# Side-chain requirements of a minibinder against Pseudomonas putida FabA

The target was 3-hydroxydecanoyl-[acyl-carrier-protein] dehydratase (FabA) from Pseudomonas putida, an enzyme of bacterial fatty acid synthesis.

Target sequence: MTKQHAFTREDLLRCSRGELFGPGNAQLPAPNMLMVDRITHISEEGGKYGKGELVAELDINPDLWFFACHFEGDPVMPGCLGLDAMWQLVGFFLGWQGLPGRGRALGSGEVKFFGQVLPEAKKVTYNIHIKRVLKGKLNMAIADGSVSVDGREIYTAEGLRVGVFTSTDNF

Starting minibinder, 85 residues: GRRDRDRQEDITLKVERFYRRLPNGRVIILVIIELTATRRDRGRERRQVRPFLFVYEVPNERAAYYALSFSLYYVERVAEALVRQ

Backbone model:
Amino acid sequence: MTKQHAFTREDLLRCSRGELFGPGNAQLPAPNMLMVDRITHISEEGGKYGKGELVAELDINPDLWFFACHFEGDPVMPGCLGLDAMWQLVGFFLGWQGLPGRGRALGSGEVKFFGQVLPEAKKVTYNIHIKRVLKGKLNMAIADGSVSVDGREIYTAEGLRVGVFTSTDNF
Amino acid sequence: GRRDRDRQEDITLKVERFYRRLPNGRVIILVIIELTATRRDRGRERRQVRPFLFVYEVPNERAAYYALSFSLYYVERVAEALVRQ
């Protein structure tokens, strides 16, 4: 059976309910913390390291919840939501590979924020490049990522680390 | 609006999270964030480095799930204050 290489918003909502990879496995956050509308491409062998890649998108419009509260009179998407989205996608990749357990962000190297997502933007794009997948006692991925708004790169991330865990006793 | 590319304000974070379950079932979470705010104005660069350490002891791993999100949100608020003022 061939793995699915693109995922619609409905697929991601199923993942947020534990229905895509099964109970106890990787699960995206539900709305409104879900920061990804679709995955347009996912592969085990793409990306700049040849070890996997994801391309995903979030549609932007002025009615998104965070523009109303962050900040009144000065709306801007919080940068931390973009960072969290990149971790969400790395966790998705681990579940998509069939690794068991619930996802957790473990940390990052440098994450740089040098642009903003404003209400008049149309689309955010996430690019994730899997650098390494470690399988064994700990299943985890190390990845680099970027966030672009309407074709302009605004965040870069090095060394995103996410693990999936069936037991948390040793972590 | 006028977005002056000669005046730039960059935010960099480095994040480490450590997670340990205690024998009594409670969880300790350490979140270490290094914030670097860089402002460039007419060729001059000013860097501010702020370390943060968040320590949480929570009743279970579900509660631990939100410690990282809260820590990041707090640090982003500090970063925005630094670059605005």
């Amino acid at each position: 059976m061939t793995k699915q290489h693109a995922f619609t918003r409905e697929d991601l909502l199923r993942c947020s309910r534990g229905e895509l990879f099964g109970p106890g496995n990787a699960q995206l956050p539900a709305p409104n913390m879900l920061m990804v509308d679709r995955i347009t491409h996912i592969s085990e062998e793409g990306g700049k390291y040849g070890k996997g890649e994801l391309v995903a998108e979030l549609d932007i419009n002025p009615d998104l919840w965070f523009f109303a509260c962050h900040f009144e009179g000065d709306p801007v998407m919080p940068g931390c939501l973009g960072l969290d989205a990149m971790w969400q996608l790395v966790g998705f990749f681990l579940g998509w590979q069939g690794l068991p357990g619930r996802g957790r962000a473990l940390g990052s190297g440098e994450v740089k924020f040098f642009g903003q997502v404003l209400p008049e933007a149309k689309k955010v794009t996430y690019n994730i490049h899997i650098k390494r997948v470690l399988k064994g006692k700990l299943n985890m991925a190390i990845a680099d990522g970027s966030v672009s708004v309407d074709g302009r790169e605004i965040y870069t991330a090095e060394g995103l680390r996410v693990g999936v865990f069936t037991s948390t006793d040793n972590f | 609006g006028r977005r002056d590319r000669d005046r730039q304000e960059d935010i960099t974070l480095k994040v480490e999270r450590f997670y340990r379950r205690l024998p009594n079932g409670r969880v300790i979470i350490l979140v270490i964030i290094e914030l670097t705010a860089t402002r460039r104005d007419r060729g001059r660069e000013r860097r501010q480095v702020r370390p943060f350490l968040f320590v949480y002891e929570v009743p279970n791993e579900r509660a631990a799930y939100y410690a990282l999100s809260f820590s990041l949100y707090y640090v982003e608020r500090v970063a925005e204050a630094l670059v605005r003022q």

The site on the target comprised a strand running from Arg104 to Phe113, the nearby Arg161, and a helical stretch from Gly79 to Gln88. Surrounding loops contributed Pro29, Met33, His70, Phe114 and the C-terminal Phe171, among others. All structures and binding effects described here were predicted by computation, and none was measured. In each round, a variant of the current lead, the best design up to that point, was compared with it and replaced it only if favored.

## The binder's strands

Round 1 introduced R26K in the binder's second strand, and predicted affinity was essentially unchanged. Neither the starting design nor the variant could be placed reliably on the target, so no contacts could be assigned to either basic side chain. The starting design remained the current lead.

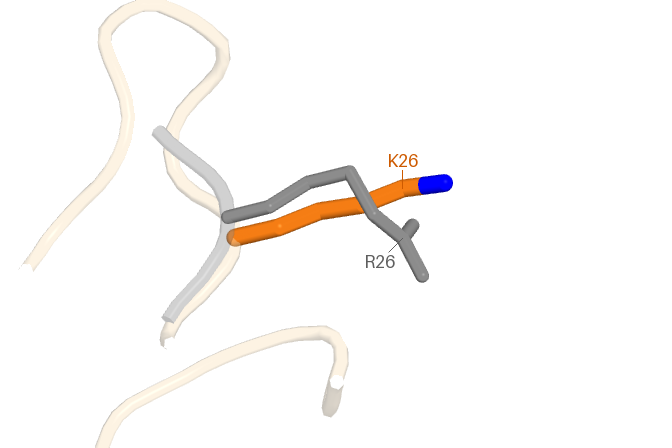
R26K is shown with the old binder laid onto the new pose, the old side chain gray and the new one orange; target residues, blue in close-ups, are too distant to appear. Here and below, any dashes link polar atoms that lie close in one sampled model; only those that persist from model to model count as bonds in the text.

Round 2 made the substitution D10E in the first strand, and predicted affinity rose. Whereas the Asp10 design had lacked a dependable binding mode, Glu10 lay against Lys112 of the target. Glutamate carries the same charge one methylene farther out, which may have suited the long, basic lysine, although without a reliable earlier pose this explanation was tentative. D10E was carried forward.

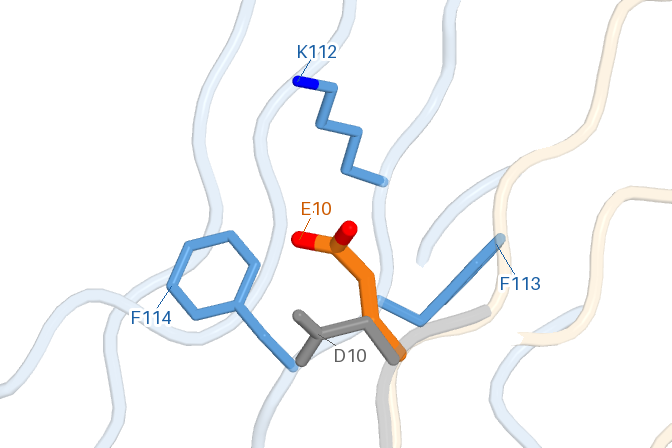
D10E is shown with target residues Lys112, Phe113 and Phe114.

In round 3, R17I, farther along the same strand, produced a large increase in predicted affinity. The binder's Arg17 had formed a backbone hydrogen bond with target Leu106, but had also held its positive charge near target Arg104. Ile17 preserved the hydrogen bond and nestled against Trp87, Ala105 and Leu106 of the target. Elsewhere, binder Tyr19 gained a hydrogen bond to the backbone of target Ala105, binder Tyr73 gained one to target His70, and binder Arg21 met target Phe171.

The likely explanation was relief of charge repulsion, together with the arrival of a β-branched residue suited to a strand and to a largely nonpolar patch. The variant became the current lead.

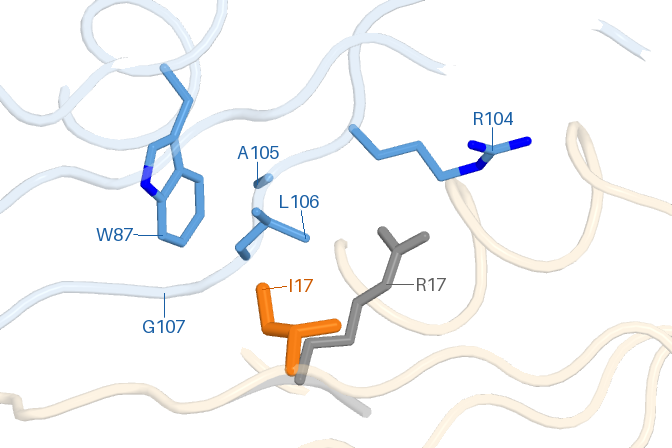
R17I is shown with target residues Trp87, Arg104, Ala105, Leu106 and Gly107.

## The binder's helix and N-terminal loop

Round 4 tested D6L + E61I, and the predicted effect was negative. In the binder's loop, Asp6 had only grazed target Phe114 and Gly115, whereas Leu6 rested on target Gln116. In the helix, Ile61 still touched target Arg104 and Phe171, but could not reproduce the salt bridge from Glu61 to Arg104. Binder Arg21 gained a backbone hydrogen bond with Phe171, while the bond between binder Tyr73 and target His70 disappeared. Loss of the salt bridge was a plausible cause, but neither substitution was tested alone. Both were discarded.

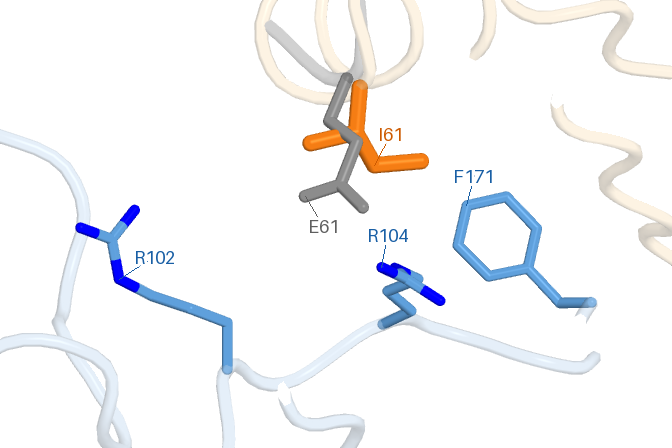
E61I is shown with target residues Arg102, Arg104 and Phe171.

Round 5 combined two helix substitutions, S69I + A79G, and the pair was favored by the calculation. The small, polar Ser69 had scarcely reached target Met33, while Ile69 pressed against both Met33 and Asp84. Binder position 79 had no persistent target contact as either alanine or glycine. Along the helix, Tyr66 gained contact with target Met33 and Leu72 with target Leu83, whereas Glu61, Glu76 and Arg77 lost their respective contacts with target Phe171, Pro78 and Phe71.

Fuller packing around the methionine offered the simplest interpretation, although a contribution from Gly79 could not be excluded. Both substitutions joined D10E and R17I in the current lead.

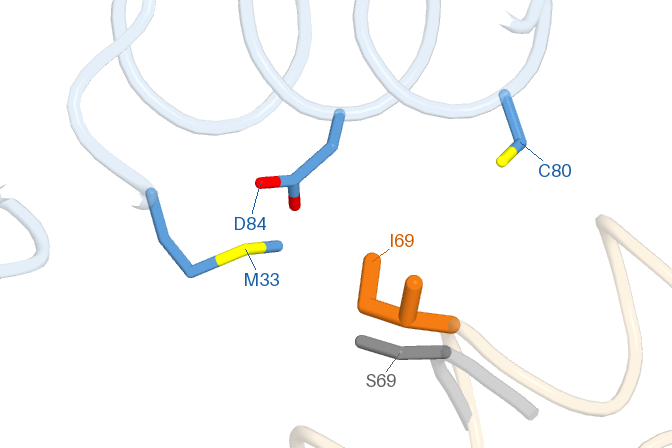
S69I is shown with target residues Met33, Cys80 and Asp84.

## The far end of the first strand and the middle of the helix

Round 6 tested I17V, which left predicted affinity about the same. Val17 retained the backbone hydrogen bond and the packing with target Leu106, but lost the contacts that isoleucine had made with Trp87 and Ala105. This suggested that those contacts were dispensable, and that the gain in round 3 owed more to removing arginine than to the exact shape of isoleucine. Ile17 was retained.

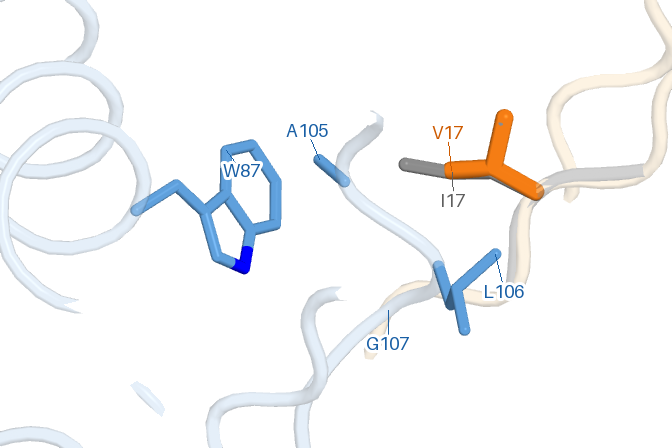
I17V is shown with target residues Trp87, Ala105, Leu106 and Gly107.

For R20K, in round 7, the predicted effect was neutral. Binder Arg20 had no lasting contact with the target, and Lys20 merely brushed target Phe171. An exchange that conserved charge at the margin of the interface presumably had little to alter, and it was not adopted.

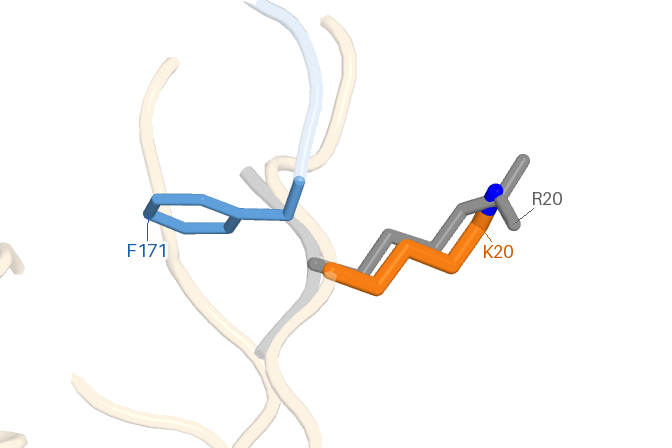
R20K is shown with target residue Phe171.

Round 8 paired I17T + I69W, with no appreciable change in predicted affinity. Thr17 kept the backbone bond and packing with target Leu106, and exchanged isoleucine's other nonpolar contacts for hydrogen bonds to the backbone of Ala105 and Leu106. Trp69 stayed against target Met33, but touched Cys80 and Leu81 in place of Asp84. The result was consistent with position 17 accepting uncharged, β-branched residues and position 69 accepting a larger hydrophobic one, although opposing effects might have cancelled. The current lead stood.

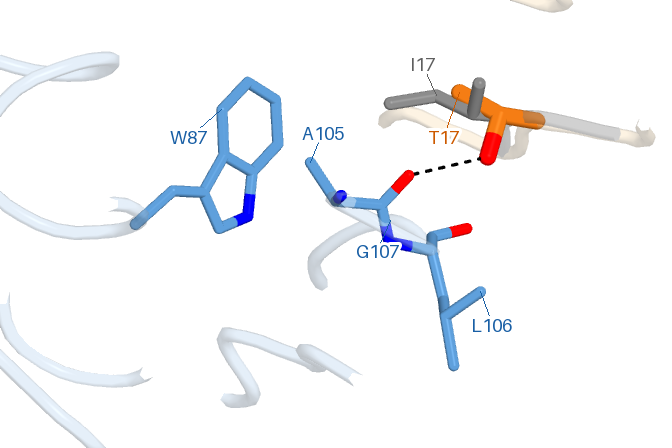
I17T is shown with target residues Trp87, Ala105, Leu106 and Gly107.

Round 9 placed L72E in the helix, and predicted affinity fell sharply. Leu72 had been seated against Leu83 and Trp87 of the target, whereas Glu72 made no stable target contact. A carboxylate is costly to remove from water, and these hydrophobic side chains offered no compensating charge, which probably made the original arrangement unfavorable. The substitution was rejected.

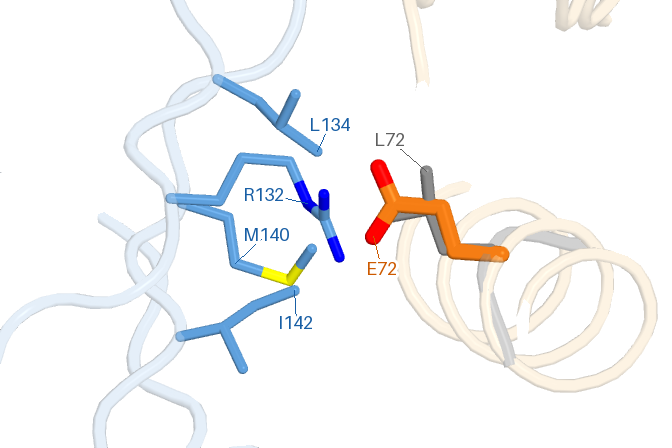
L72E is shown with the old binder laid onto the new pose, alongside target residues Arg132, Leu134, Met140 and Ile142.

## Contacts with the target's loops

In round 10, R7W in the binder's N-terminal loop was expected neither to help nor to hurt. Arg7 had leaned on target Phe114, but Trp7 found no consistent partner, while binder Val27 and Glu61 picked up contacts with target Phe171. A large aromatic side chain thus added no packing of its own here, perhaps because the loop did not hold it in place. Arg7 was kept.

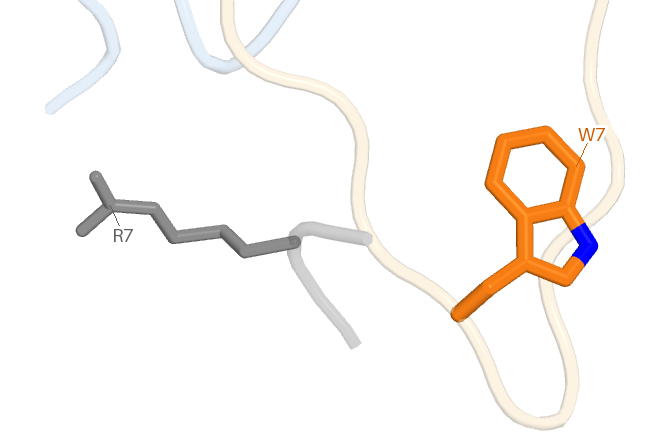
R7W is shown with the old binder laid onto the new pose and no target residue near enough to be drawn.

Round 11 examined Y66F in the helix, and predicted affinity held steady. Tyr66 and Phe66 both lay against target Met33, implying that the ring supplied the contact and that the hydroxyl added little. Aromatic rings commonly associate with the polarizable side chain of methionine. The current lead was unchanged.

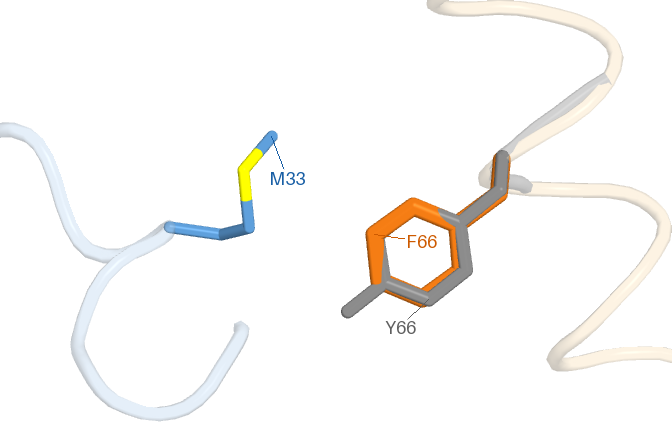
Y66F is shown with target residue Met33.

## The paired strands and the adjoining helical face

Round 12 introduced K14Y + E16D in the first strand, and the calculation showed no clear preference. Lys14 had rested against target Glu110; Tyr14 kept that contact, added a hydrogen bond to it and also reached Gly109. Asp16, although shorter than Glu16, maintained the salt bridge with target Arg161. Binder Ile17 gained contact with target Gly107, as did binder Val27 and Glu61 with target Phe171. The added contacts brought no evident predicted benefit, and neither substitution was retained.

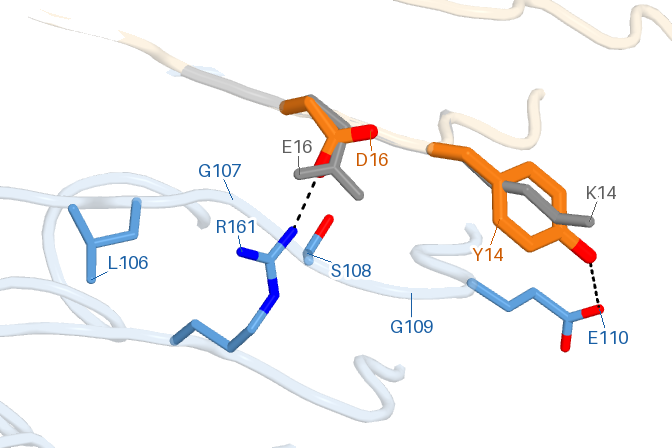
K14Y + E16D is shown with target residues Leu106 to Glu110 and Arg161.

With K14H alone, in round 13, predicted affinity again stayed level. His14 touched target Gly109 as well as lysine's partner, Glu110. Binder Ile17 gained contact with target Gly107, while binder Tyr65 lost its contact with target Pro29. Because histidine is mostly uncharged at neutral pH, position 14 appeared not to need a positive charge despite its acidic neighbor. Lys14 remained in place.

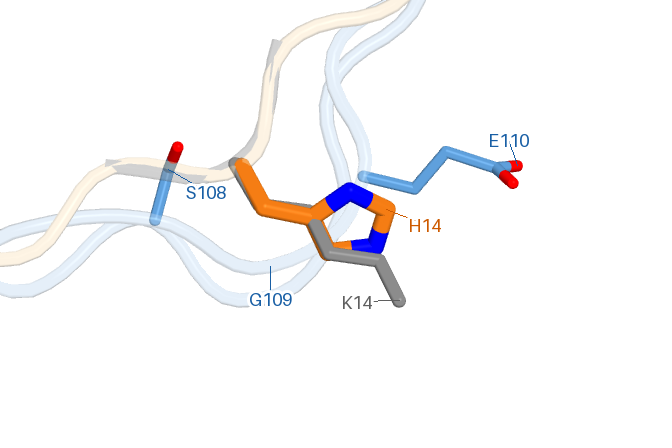
K14H is shown with target residues Ser108, Gly109 and Glu110.

Round 14 made the helix substitution Y65W, whose predicted effect was negligible. Like tyrosine, Trp65 lay against target Pro29, Met33 and Asp84 and formed a hydrogen bond to Asp84. Binder Leu68 gained contact with target Trp87, and binder Val27 and Glu61 with target Phe171, but binder Ile69 parted from Met33. Tyrosine and tryptophan each combine an aromatic surface with a hydrogen-bond donor, which may explain their equivalence. Tyr65 was kept.

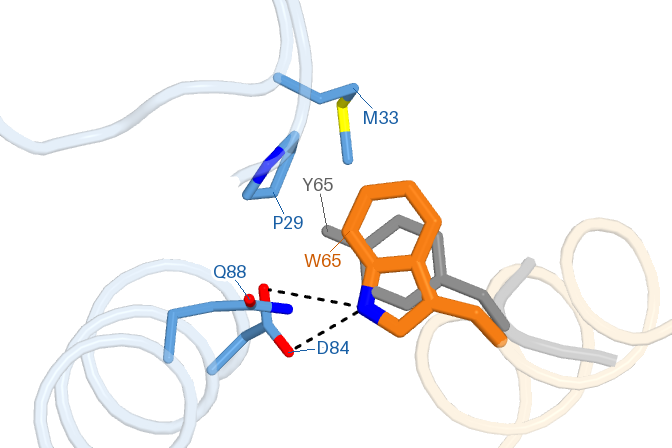
Y65W is shown with target residues Pro29, Met33, Asp84 and Gln88.

Round 15 reversed a charge on the first strand with E16R, and predicted affinity hardly moved. The salt bridge from Glu16 to target Arg161 was lost, and Arg16 only skimmed target Leu106 and Gly107. The contacts alone did not explain this tolerance, although salt bridges exposed to water often contribute little net stability. The variant was not carried forward.

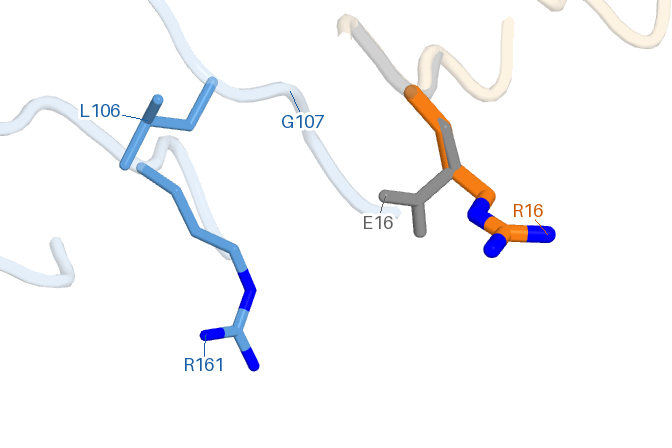
E16R is shown with target residues Leu106, Gly107 and Arg161.

Round 16 tested L72D in the helix, which was strongly disfavored by the calculation. With Leu72 against target Leu83 and Trp87 the binder had a defined position, but with Asp72 it could no longer be placed reliably. Together with round 9, this suggested that the nonpolar patch did not accommodate an acidic side chain of either length. The two rounds did not separate the cost of adding charge from that of losing leucine. Leu72 was retained.

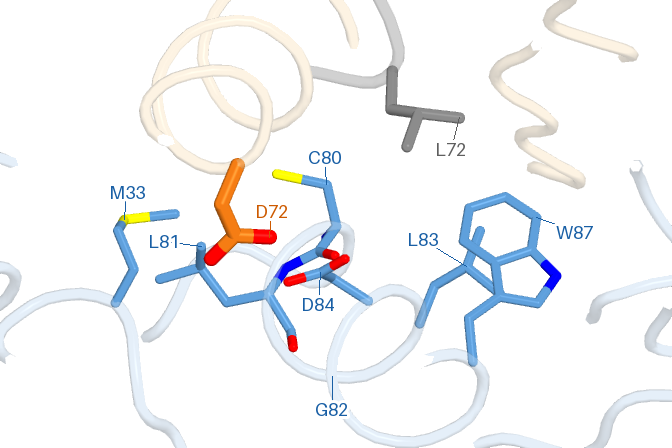
L72D is shown with the variant laid onto the earlier design's pose, alongside target residues Met33, Cys80 to Asp84 and Trp87.

Round 17 combined K14R + E80N, and predicted affinity was comparable to that of the current lead. Arg14 extended lysine's contact with target Glu110 to Gly109 and formed a salt bridge with Glu110. In the helix, Glu80 had made glancing contact with target Gln116, whereas Asn80 had no regular partner; binder Arg77 regained contact with target Phe71. Unless the substitutions offset each other, the new salt bridge added little, in keeping with the other variants at position 14. Neither was adopted.

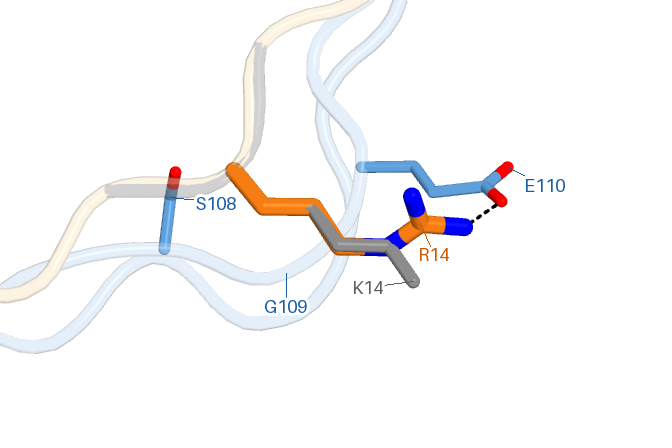
K14R is shown with target residues Ser108, Gly109 and Glu110.

## The interface as a whole

The best design of the series was that of round 5, carrying D10E + R17I + S69I + A79G. Its predicted affinity was far higher than that of the starting design, and its interface was modelled with confidence.

Final sequence: GRRDRDRQEEITLKVEIFYRRLPNGRVIILVIIELTATRRDRGRERRQVRPFLFVYEVPNERAAYYALIFSLYYVERVGEALVRQ

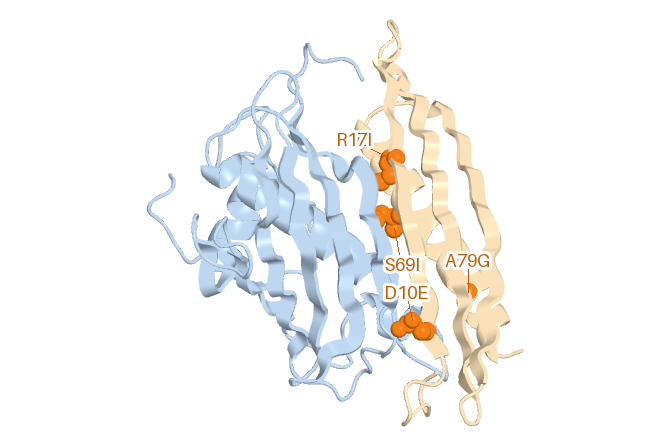
The final complex is shown with the target pale blue, the binder pale orange and the side chains that differ from the start as orange spheres.

The predictions favored a binder that paired one strand with the target's strand and laid a helix across the neighboring surface. Backbone hydrogen bonds joined binder Ile11, Leu13, Val15 and Ile17 to target Phe113, Val111, Ser108 and Leu106, respectively. Along this binder strand, glutamate was preferred to aspartate at position 10, beside target Lys112. Position 17 was best served by an uncharged, β-branched residue: isoleucine, valine or, on the evidence of a paired substitution, threonine.

On the binder's helix, the calculation favored leucine at position 72, against target Leu83 and Trp87. Paired substitutions gave more tentative support to a sizeable hydrophobic residue at position 69, near target Met33, and to glutamate at position 61, opposite target Arg104. Positions 65 and 66 accepted the aromatic alternatives tried, while positions 7, 14, 16 and 20 tolerated change without predicted gain, even where contacts were added. What the predictions most clearly advised against was misplaced charge: arginine at binder position 17, close to target Arg104, and an acidic residue at binder position 72, facing the target's hydrophobic patch.